A methionine near the end of the target's chain lies on a strand at one side of the binding site, which runs across several phenylalanines to a loop rich in lysine, glycine and arginine. The target is a lumazine-binding family protein from Leptospira, and the binder is a nanobody.

Target sequence: MADLLSSTSDMDKAELQSLVAKFVKGGDEQNVEILDDVLHPDYRITFAFPGETKVTILNREVYLQMLRDKKLGGRKRDTTIEDISIRGNVAVVRAKLQSPVMRFNIFFSFINTGSGWKLISDLPFAEMIG

Starting nanobody: QVKLEESGGGSVQTGGSLRLTCAASGRTRSVFVMGWFRQAPGKEREFVSGISLAWPSKGYADSVKGRFTISRDNAKNTVDLQMNSLKPEDTAIYYCAASRSLFLSDSPETYNYWGQGTQVTVSS

This is the structural model for those sequences.
């Protein structure tokens, strides 16, 4: 039982790493088709400005439309996975993404409701590389 | 805080060109978007153009597409608006704005910092 659960967890970790890579690739290439199998139907990205209480939430369709309109994405980012934590059918991946001009520290939240792991939300902290 | 200073405004005849520059200074590490708005007498401030500092993305109001070009110089920490084929309808005070939002927006509510404005006048 412990060995089977550990082997399953290793496969889950590999799948989660692959999904993060696809999420980044889809954004960097502005290719929404890559994201169809990555994003949960209820996906959202949430962010707030440092020092403000107002929160901005973009749902799946708005996020995808911004990529189609080239208002977001289109710059290559290198990904470093820092941690993967799995609890049953939920997981959090902590990652650093970096382009020549920007650094992102992101908490990715994944869920598996029976059709495989899907990205349900991400919470980025971003800053310009000065 | 972030300080924005506009330059390059003035008067030109219809069909002429002007180049506006906005210089940003201060705590700019969390400024991810810069843009231009304008306000004509008796009208509300309206979006003209915006540029992401994070992504290679730009936005333009329909009324200026094809005539105005926004660009940036990260080394100088400036954003320029090249305005060509100017019309009397382009007459307004032009404001530089900057945002801590990660995403480009045409809503003035998303912009945290504003310049003092520079007058652009286009005569017939």
């Amino acid at each position: 039982m412990a060995d089977l659960l550990s082997s399953t967890s290793d496969m889950d970790k590999a799948e989660l790493q692959s999904l993060v890579a696809k999420f980044v690739k889809g954004g960097d290439e502005q290719n929404v088709e890559i994201l169809d199998d990555v994003l949960h139907p209820d996906y959202r990205i949430t962010f707030a400005f440092p020092g403000e209480t107002k929160v901005t939430i973009l749902n799946r369709e708005v996020y995808l439309q911004m990529l189609r309109d080239k208002k977001l994405g289109g710059r290559k980012r290198d990904t470093t996975i820092e941690d993967i934590s799995i609890r049953g059918n939920v997981a959090v991946v902590r990652a650093k993404l970096q382009s020549p001009v920007m650094r992102f520290n992101i908490f990715f939240s994944f869920i598996n409701t029976g059709s495989g792991w899907k990205l349900i939300s991400d919470l980025p902290f971003a800053e310009m590389i000065g | 805080q972030v300080k924005l200073e506009e330059s390059g405004g003035g008067s030109v005849q219809t069909g002429g060109s002007l180049r506006l520059t906005c210089a940003a200074s201060g705590r700019t590490r969390s400024v991810f978007v810069m843009g231009w708005f304008r306000q004509a007498p008796g009208k509300e401030r309206e979006f003209v153009s915006g540029i992401s500092l994070a992504w290679p993305s730009k936005g333009y109001a329909d009324s200026v597409k094809g005539r105005f070009t926004i660009s940036r110089d990260n080394a100088k920490n400036t954003v320029d608006l090249q305005m060509n084929s100017l019309k009397p309808e382009d007459t307004a005070i032009y404001y530089c704005a900057a945002s801590r939002s990660l995403f480009l927006s045409d809503s003035p509510e998303t912009y945290n910092y504003w310049g003092q404005g520079t007058q652009v006048t286009v005569s017939s």

All structures and changes in binding described here are computed, and none has been checked by experiment. Numbering is sequential along each chain and follows no antibody scheme.

Initially, the nanobody's CDR1 loop meets that methionine, target M128, while CDR2 lies against the basic loop and CDR3 covers a hydrophobic patch. Each design edits the current lead, the best so far. Residues belong to the binder unless marked as the target's.

What does F32L do in CDR1, where the phenylalanine rests on target M102, A126, E127 and M128?

Prediction: The calculation disfavors it. Leucine touches target F49 and M102 but leaves the 126–128 stretch, and R100 loses its salt bridge to target E52. The smaller side chain probably cannot span the same surface.

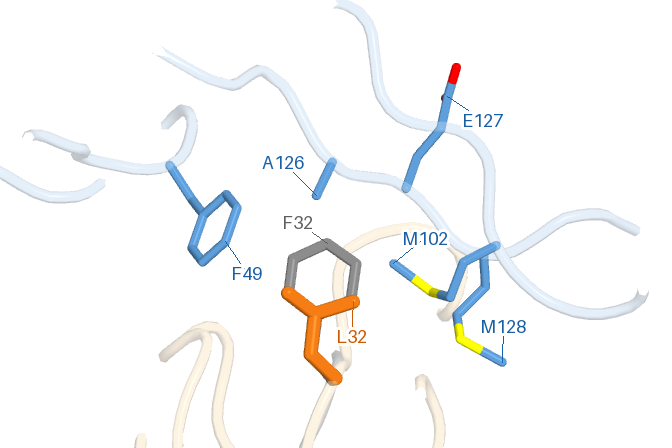
F32L, with the old side chain in gray, the new in orange, and target F49, M102 and A126–M128 in blue. Each close-up shows one of several predicted models, with close polar atoms joined by dashes; the discussion ignores those that don't recur across predictions.

V31 only grazes target M128. What follows from V31L?

Prediction: Computed binding is essentially unchanged, so valine stays. Leucine makes the same glancing contact.

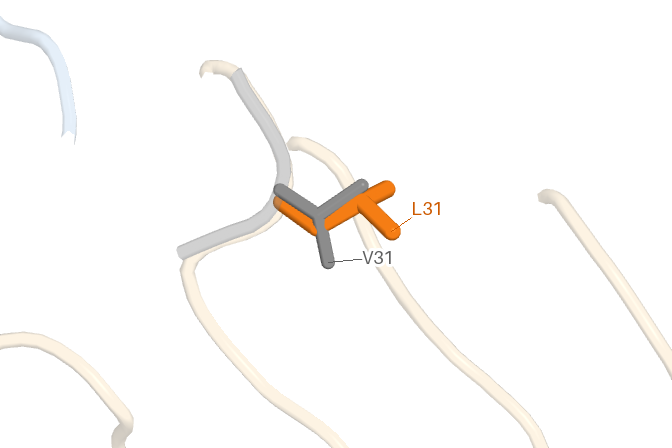
V31L, with no target residue near enough to draw.

How does S99N fare, at a CDR3 position with no lasting target contact?

Prediction: The calculation has no real preference, and serine stays. Asparagine finds no steady partner either.

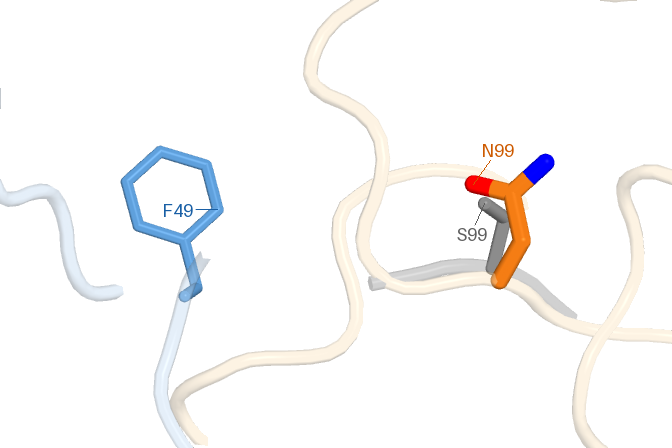
S99N with target F49.

In CDR2, W55 lies against target L72, G73, R77 and F104. What happens with W55Y?

Prediction: Modelled binding is about the same, and the edit is not kept. Tyrosine holds only target L72 and G73, suggesting that a smaller aromatic ring covers the part that matters.

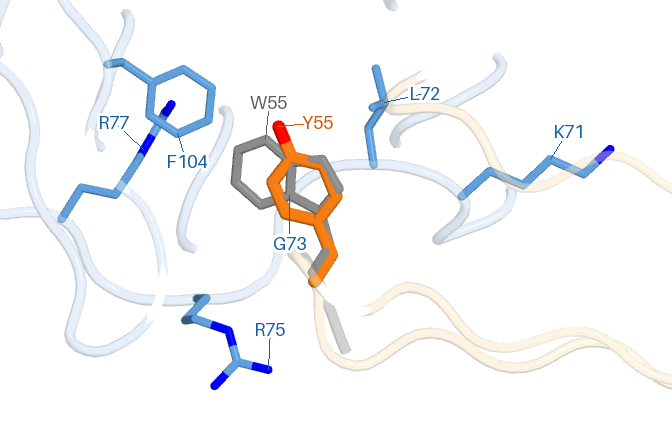
W55Y among target L72, G73, R77 and F104.

F103 in CDR3 sits on target I45, F47, L58, M66 and L72. What about F103W?

Prediction: The calculation favors it, and this design becomes the current lead. Tryptophan trades target I45 for T56 and keeps the rest, while S57 eases off target K71. The broader ring probably fills this hydrophobic patch more fully.

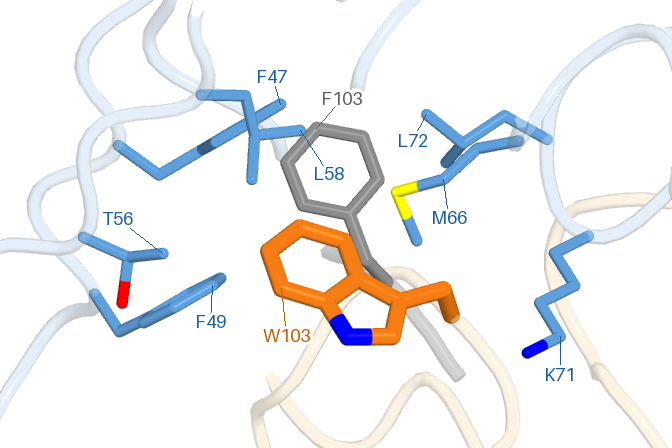
F103W among target F47, T56, L58, M66 and L72.

In the current lead, R29 forms a backbone-to-backbone hydrogen bond with target M128. What does R29T change?

Prediction: Computed binding stays level, and arginine remains. Threonine makes the same bond, which needs no side-chain atoms.

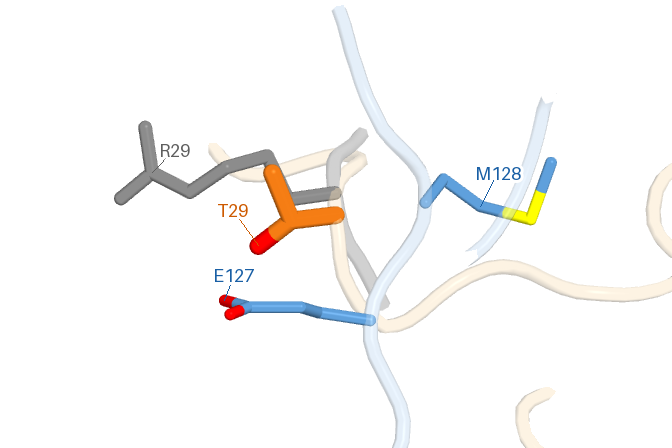
R29T beside target E127 and M128.

What comes of F32S, which puts a small polar group in place of the ring on target M102 and A126–M128?

Prediction: Modelled binding is greatly reduced, and the nanobody cannot be placed reliably. Removing so much nonpolar surface probably takes away an anchor.

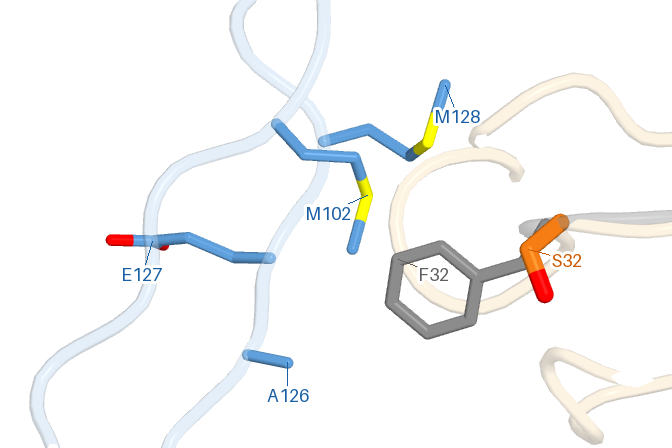
F32S with target M102 and A126–M128.

F32 covers that same patch, L53 touches target M128, and W55 now meets target L72, G73, R75 and F104. How do F32W, L53H and W55F fare together?

Prediction: The calculation strongly disfavors the design and finds no dependable binding arrangement. Added bulk and polarity near target M128 may be responsible, but the edits cannot be judged separately.

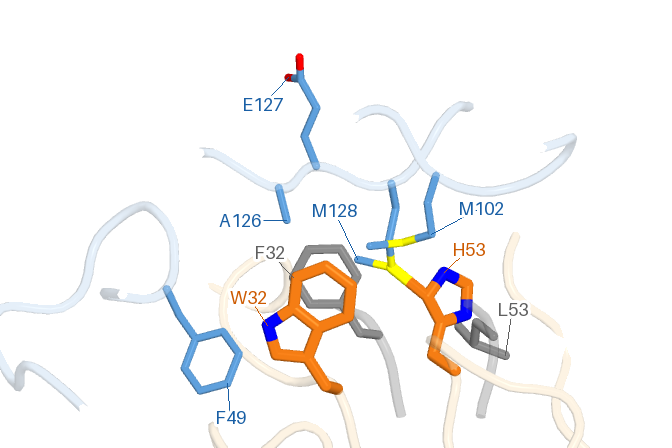
F32W and L53H with target F49, M102 and A126–M128.

S57 in CDR2 just brushes target K70 and K71. What is the effect of S57D?

Prediction: Computed binding is improved, and D57 joins W103 in the current lead. Aspartate settles against target K71, though P56 loses contact with target R75. A negative charge may suit this basic loop, but no salt bridge appears.

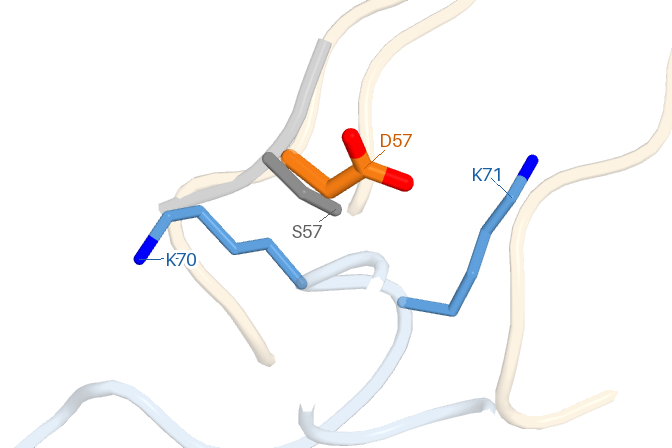
S57D beside target K70 and K71.

T28 in CDR1 has only marginal contact with target M128. Where does T28V lead?

Prediction: Expected binding is reduced, so threonine stays. Valine is just as marginal, and R100 gains contact with target F49. These contacts do not explain the loss.

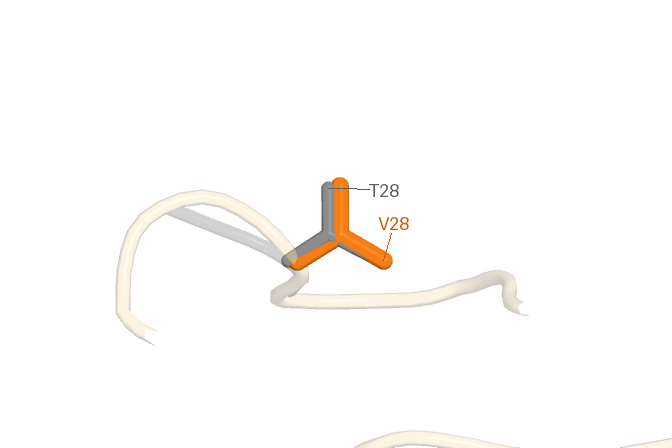
T28V, with no target residue within drawing range.

F32 still covers its patch, A54 touches target M102 and hydrogen-bonds through its backbone to target R75, and L102 meets target F47, F49, M102 and A126. What do F32Y, A54Y and L102V do in combination?

Prediction: Modelled binding is sharply reduced, with no trustworthy placement of the nanobody. Crowding from a ring at position 54 is plausible, though this design does not isolate it.

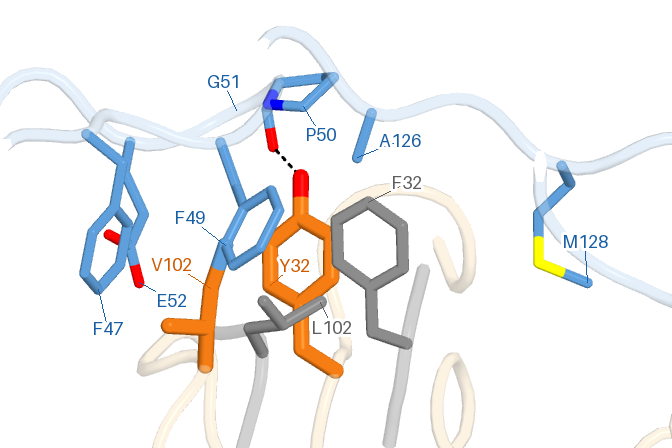
F32Y and L102V with target F47, F49, A126 and M128.

D57 leans on target K71. What happens when D57N removes its charge?

Prediction: The edit is favored by the calculation and enters the current lead. Asparagine contacts target K70 and hydrogen-bonds to the backbone of target G73. Its amide can donate a hydrogen bond, which aspartate cannot, and reaches farther than serine, which may explain the preference.

Other contacts shift too. P56 regains target R75, R100 meets target F49, and L102 exchanges target F49 for target F104. Hydrogen bonds from R100 to target P50 and from N112 to target E52 are lost.

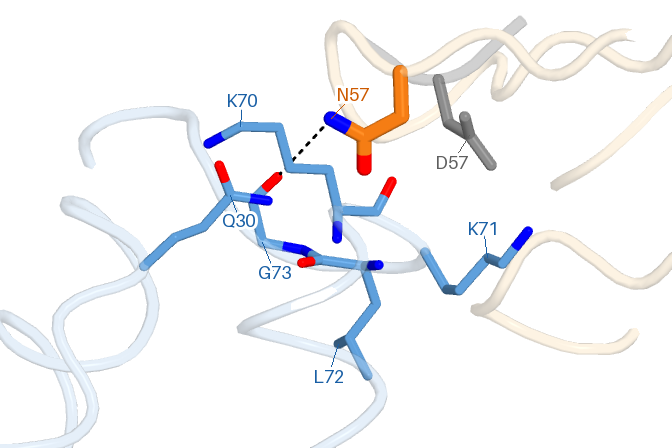
D57N with target Q30 and K70–G73.

What does F32Y do alone, adding a hydroxyl to the ring on target M102 and A126–M128?

Prediction: Computed binding is reduced. Tyrosine keeps target M102 and M128 and hydrogen-bonds to the backbone of target A126. However, R29 and L53 lose their hold on target M128, and L102 leaves target M102. Accommodating the hydroxyl seems to cost more than the new bond returns.

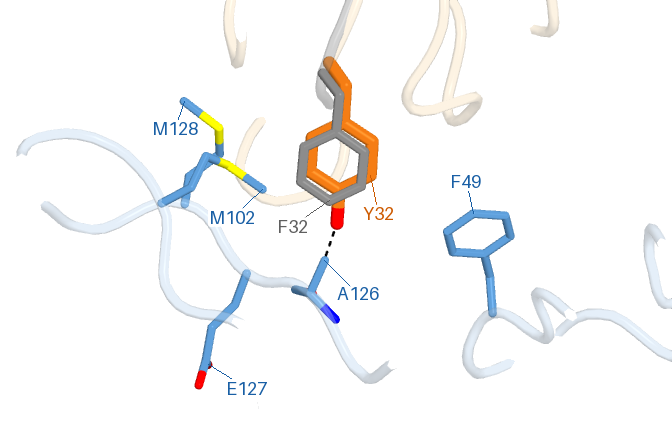
F32Y with target F49, M102 and A126–M128.

L102 in CDR3 now lies across target F47, M102, F104 and A126. How does L102P compare?

Prediction: It is disfavored by the calculation. Proline retains only target F47, and L53 slips off target M128. Its compact ring probably lacks the reach for this surface and may also constrain the loop.

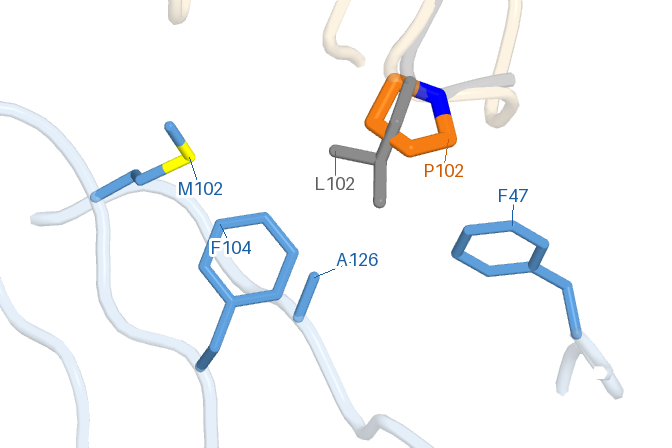
L102P among target F47, M102, F104 and A126.

A54 touches target M102, and its backbone bonds to target R75. What is the result of A54F?

Prediction: The calculation heavily disfavors it and yields no convincing complex. There is probably too little room for a ring, which would also fit the earlier design containing A54Y.

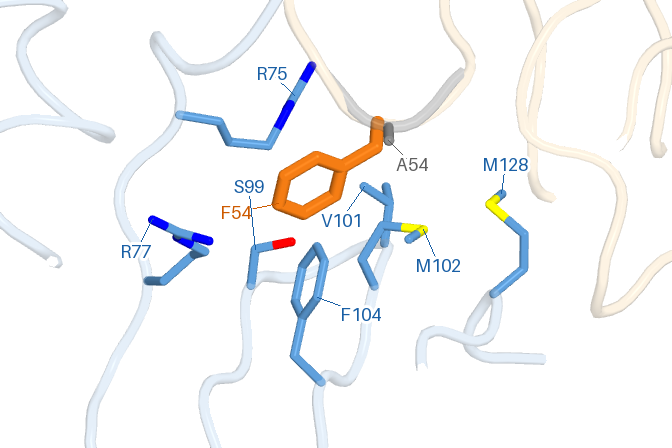
A54F with target R75, R77, V101, M102 and F104.

S30 and S101 have no stable target contacts, while L102 rests on target F47, M102, F104 and A126. What do S30Y, S101A and L102V do together?

Prediction: Modelled binding is improved, and all three pass into the current lead. Y30 lies on target F125 and E127, A101 skims target F49, and V102 keeps the leucine's partners except target A126. R29 also settles against target E127, and R100 regains its bond to the backbone of target P50. The new aromatic contact is a plausible contributor, but the credit belongs to the set.

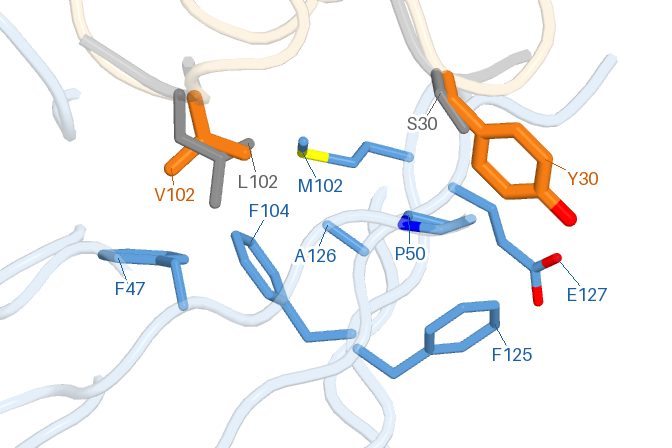
L102V and S30Y with target F47, M102, F104, F125 and E127.

With Y30 nearby and F32 still on target M102 and A126–M128, how does F32Y fare in this setting?

Prediction: The calculation disfavors it here too. Tyrosine keeps all those contacts and bonds to the backbone of target A126, yet L53 again loses target M128. That recurring loss suggests the hydroxyl disturbs packing around the methionine.

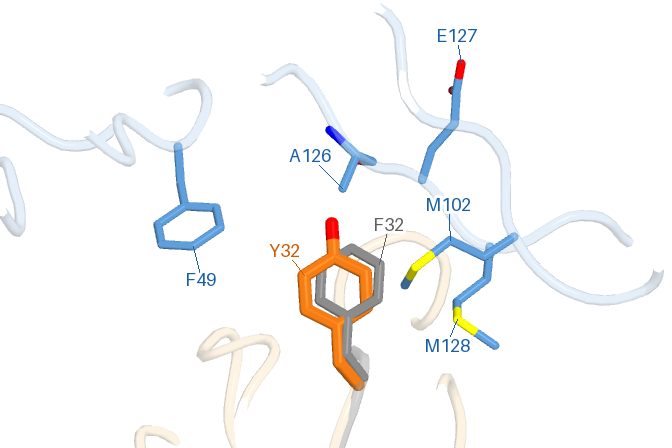
F32Y beside target F49, M102 and A126–M128.

Y30 rests against target F125 and E127. What happens when Y30F removes its hydroxyl?

Prediction: Expected binding is about unchanged, and tyrosine stays. Phenylalanine keeps the same partners, although R100 loses its bond to target P50. The ring appears sufficient for this contact.

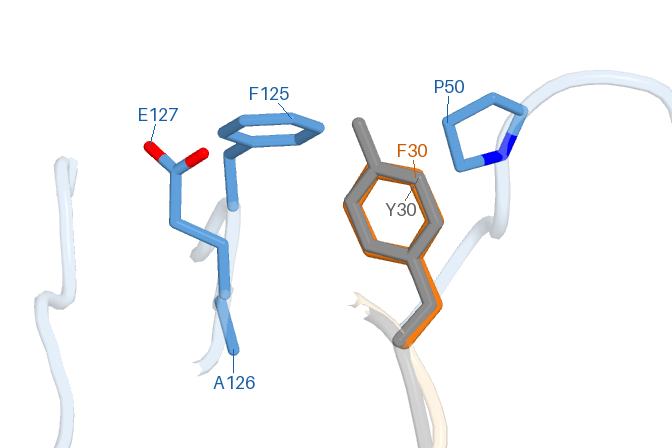
Y30F with target P50 and F125–E127.

The best design overall carries S30Y, S57N, S101A, L102V and F103W. Its predicted binding is greatly improved over the start, and its interface is modelled with confidence.

Final nanobody: QVKLEESGGGSVQTGGSLRLTCAASGRTRYVFVMGWFRQAPGKEREFVSGISLAWPNKGYADSVKGRFTISRDNAKNTVDLQMNSLKPEDTAIYYCAASRAVWLSDSPETYNYWGQGTQVTVSS

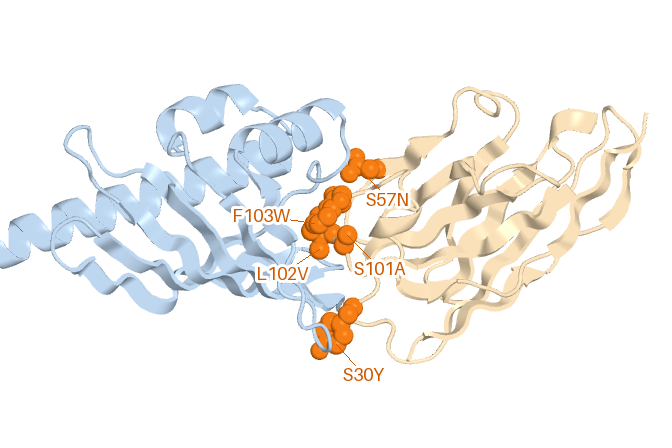
The final complex, with the target in pale blue, the nanobody in pale orange and the side chains that differ from the start as orange spheres.

Against this target, the predictions favor closely fitted hydrophobic side chains bordered by hydrogen bonds. In CDR1, they prefer phenylalanine at 32, on target M102 and A126–M128, and accept either tyrosine or phenylalanine at 30, against target F125 and E127. Position 29 bonds to target M128 through its backbone and tolerates threonine as well as arginine.

In CDR2, they favor a small alanine at 54, an aromatic ring at 55, and asparagine at 57 to reach the backbone of the basic loop, with L53 kept against target M128. In CDR3, they favor tryptophan at 103 on the patch around target F47, L58 and M66, and valine or leucine at 102. Alongside these, R100 forms a salt bridge with target E52, and L104 makes a backbone bond with target K71.

The edits to avoid, by these predictions, are a smaller side chain or an added hydroxyl at 32, a bulky ring at 54, proline at 102 and valine at 28.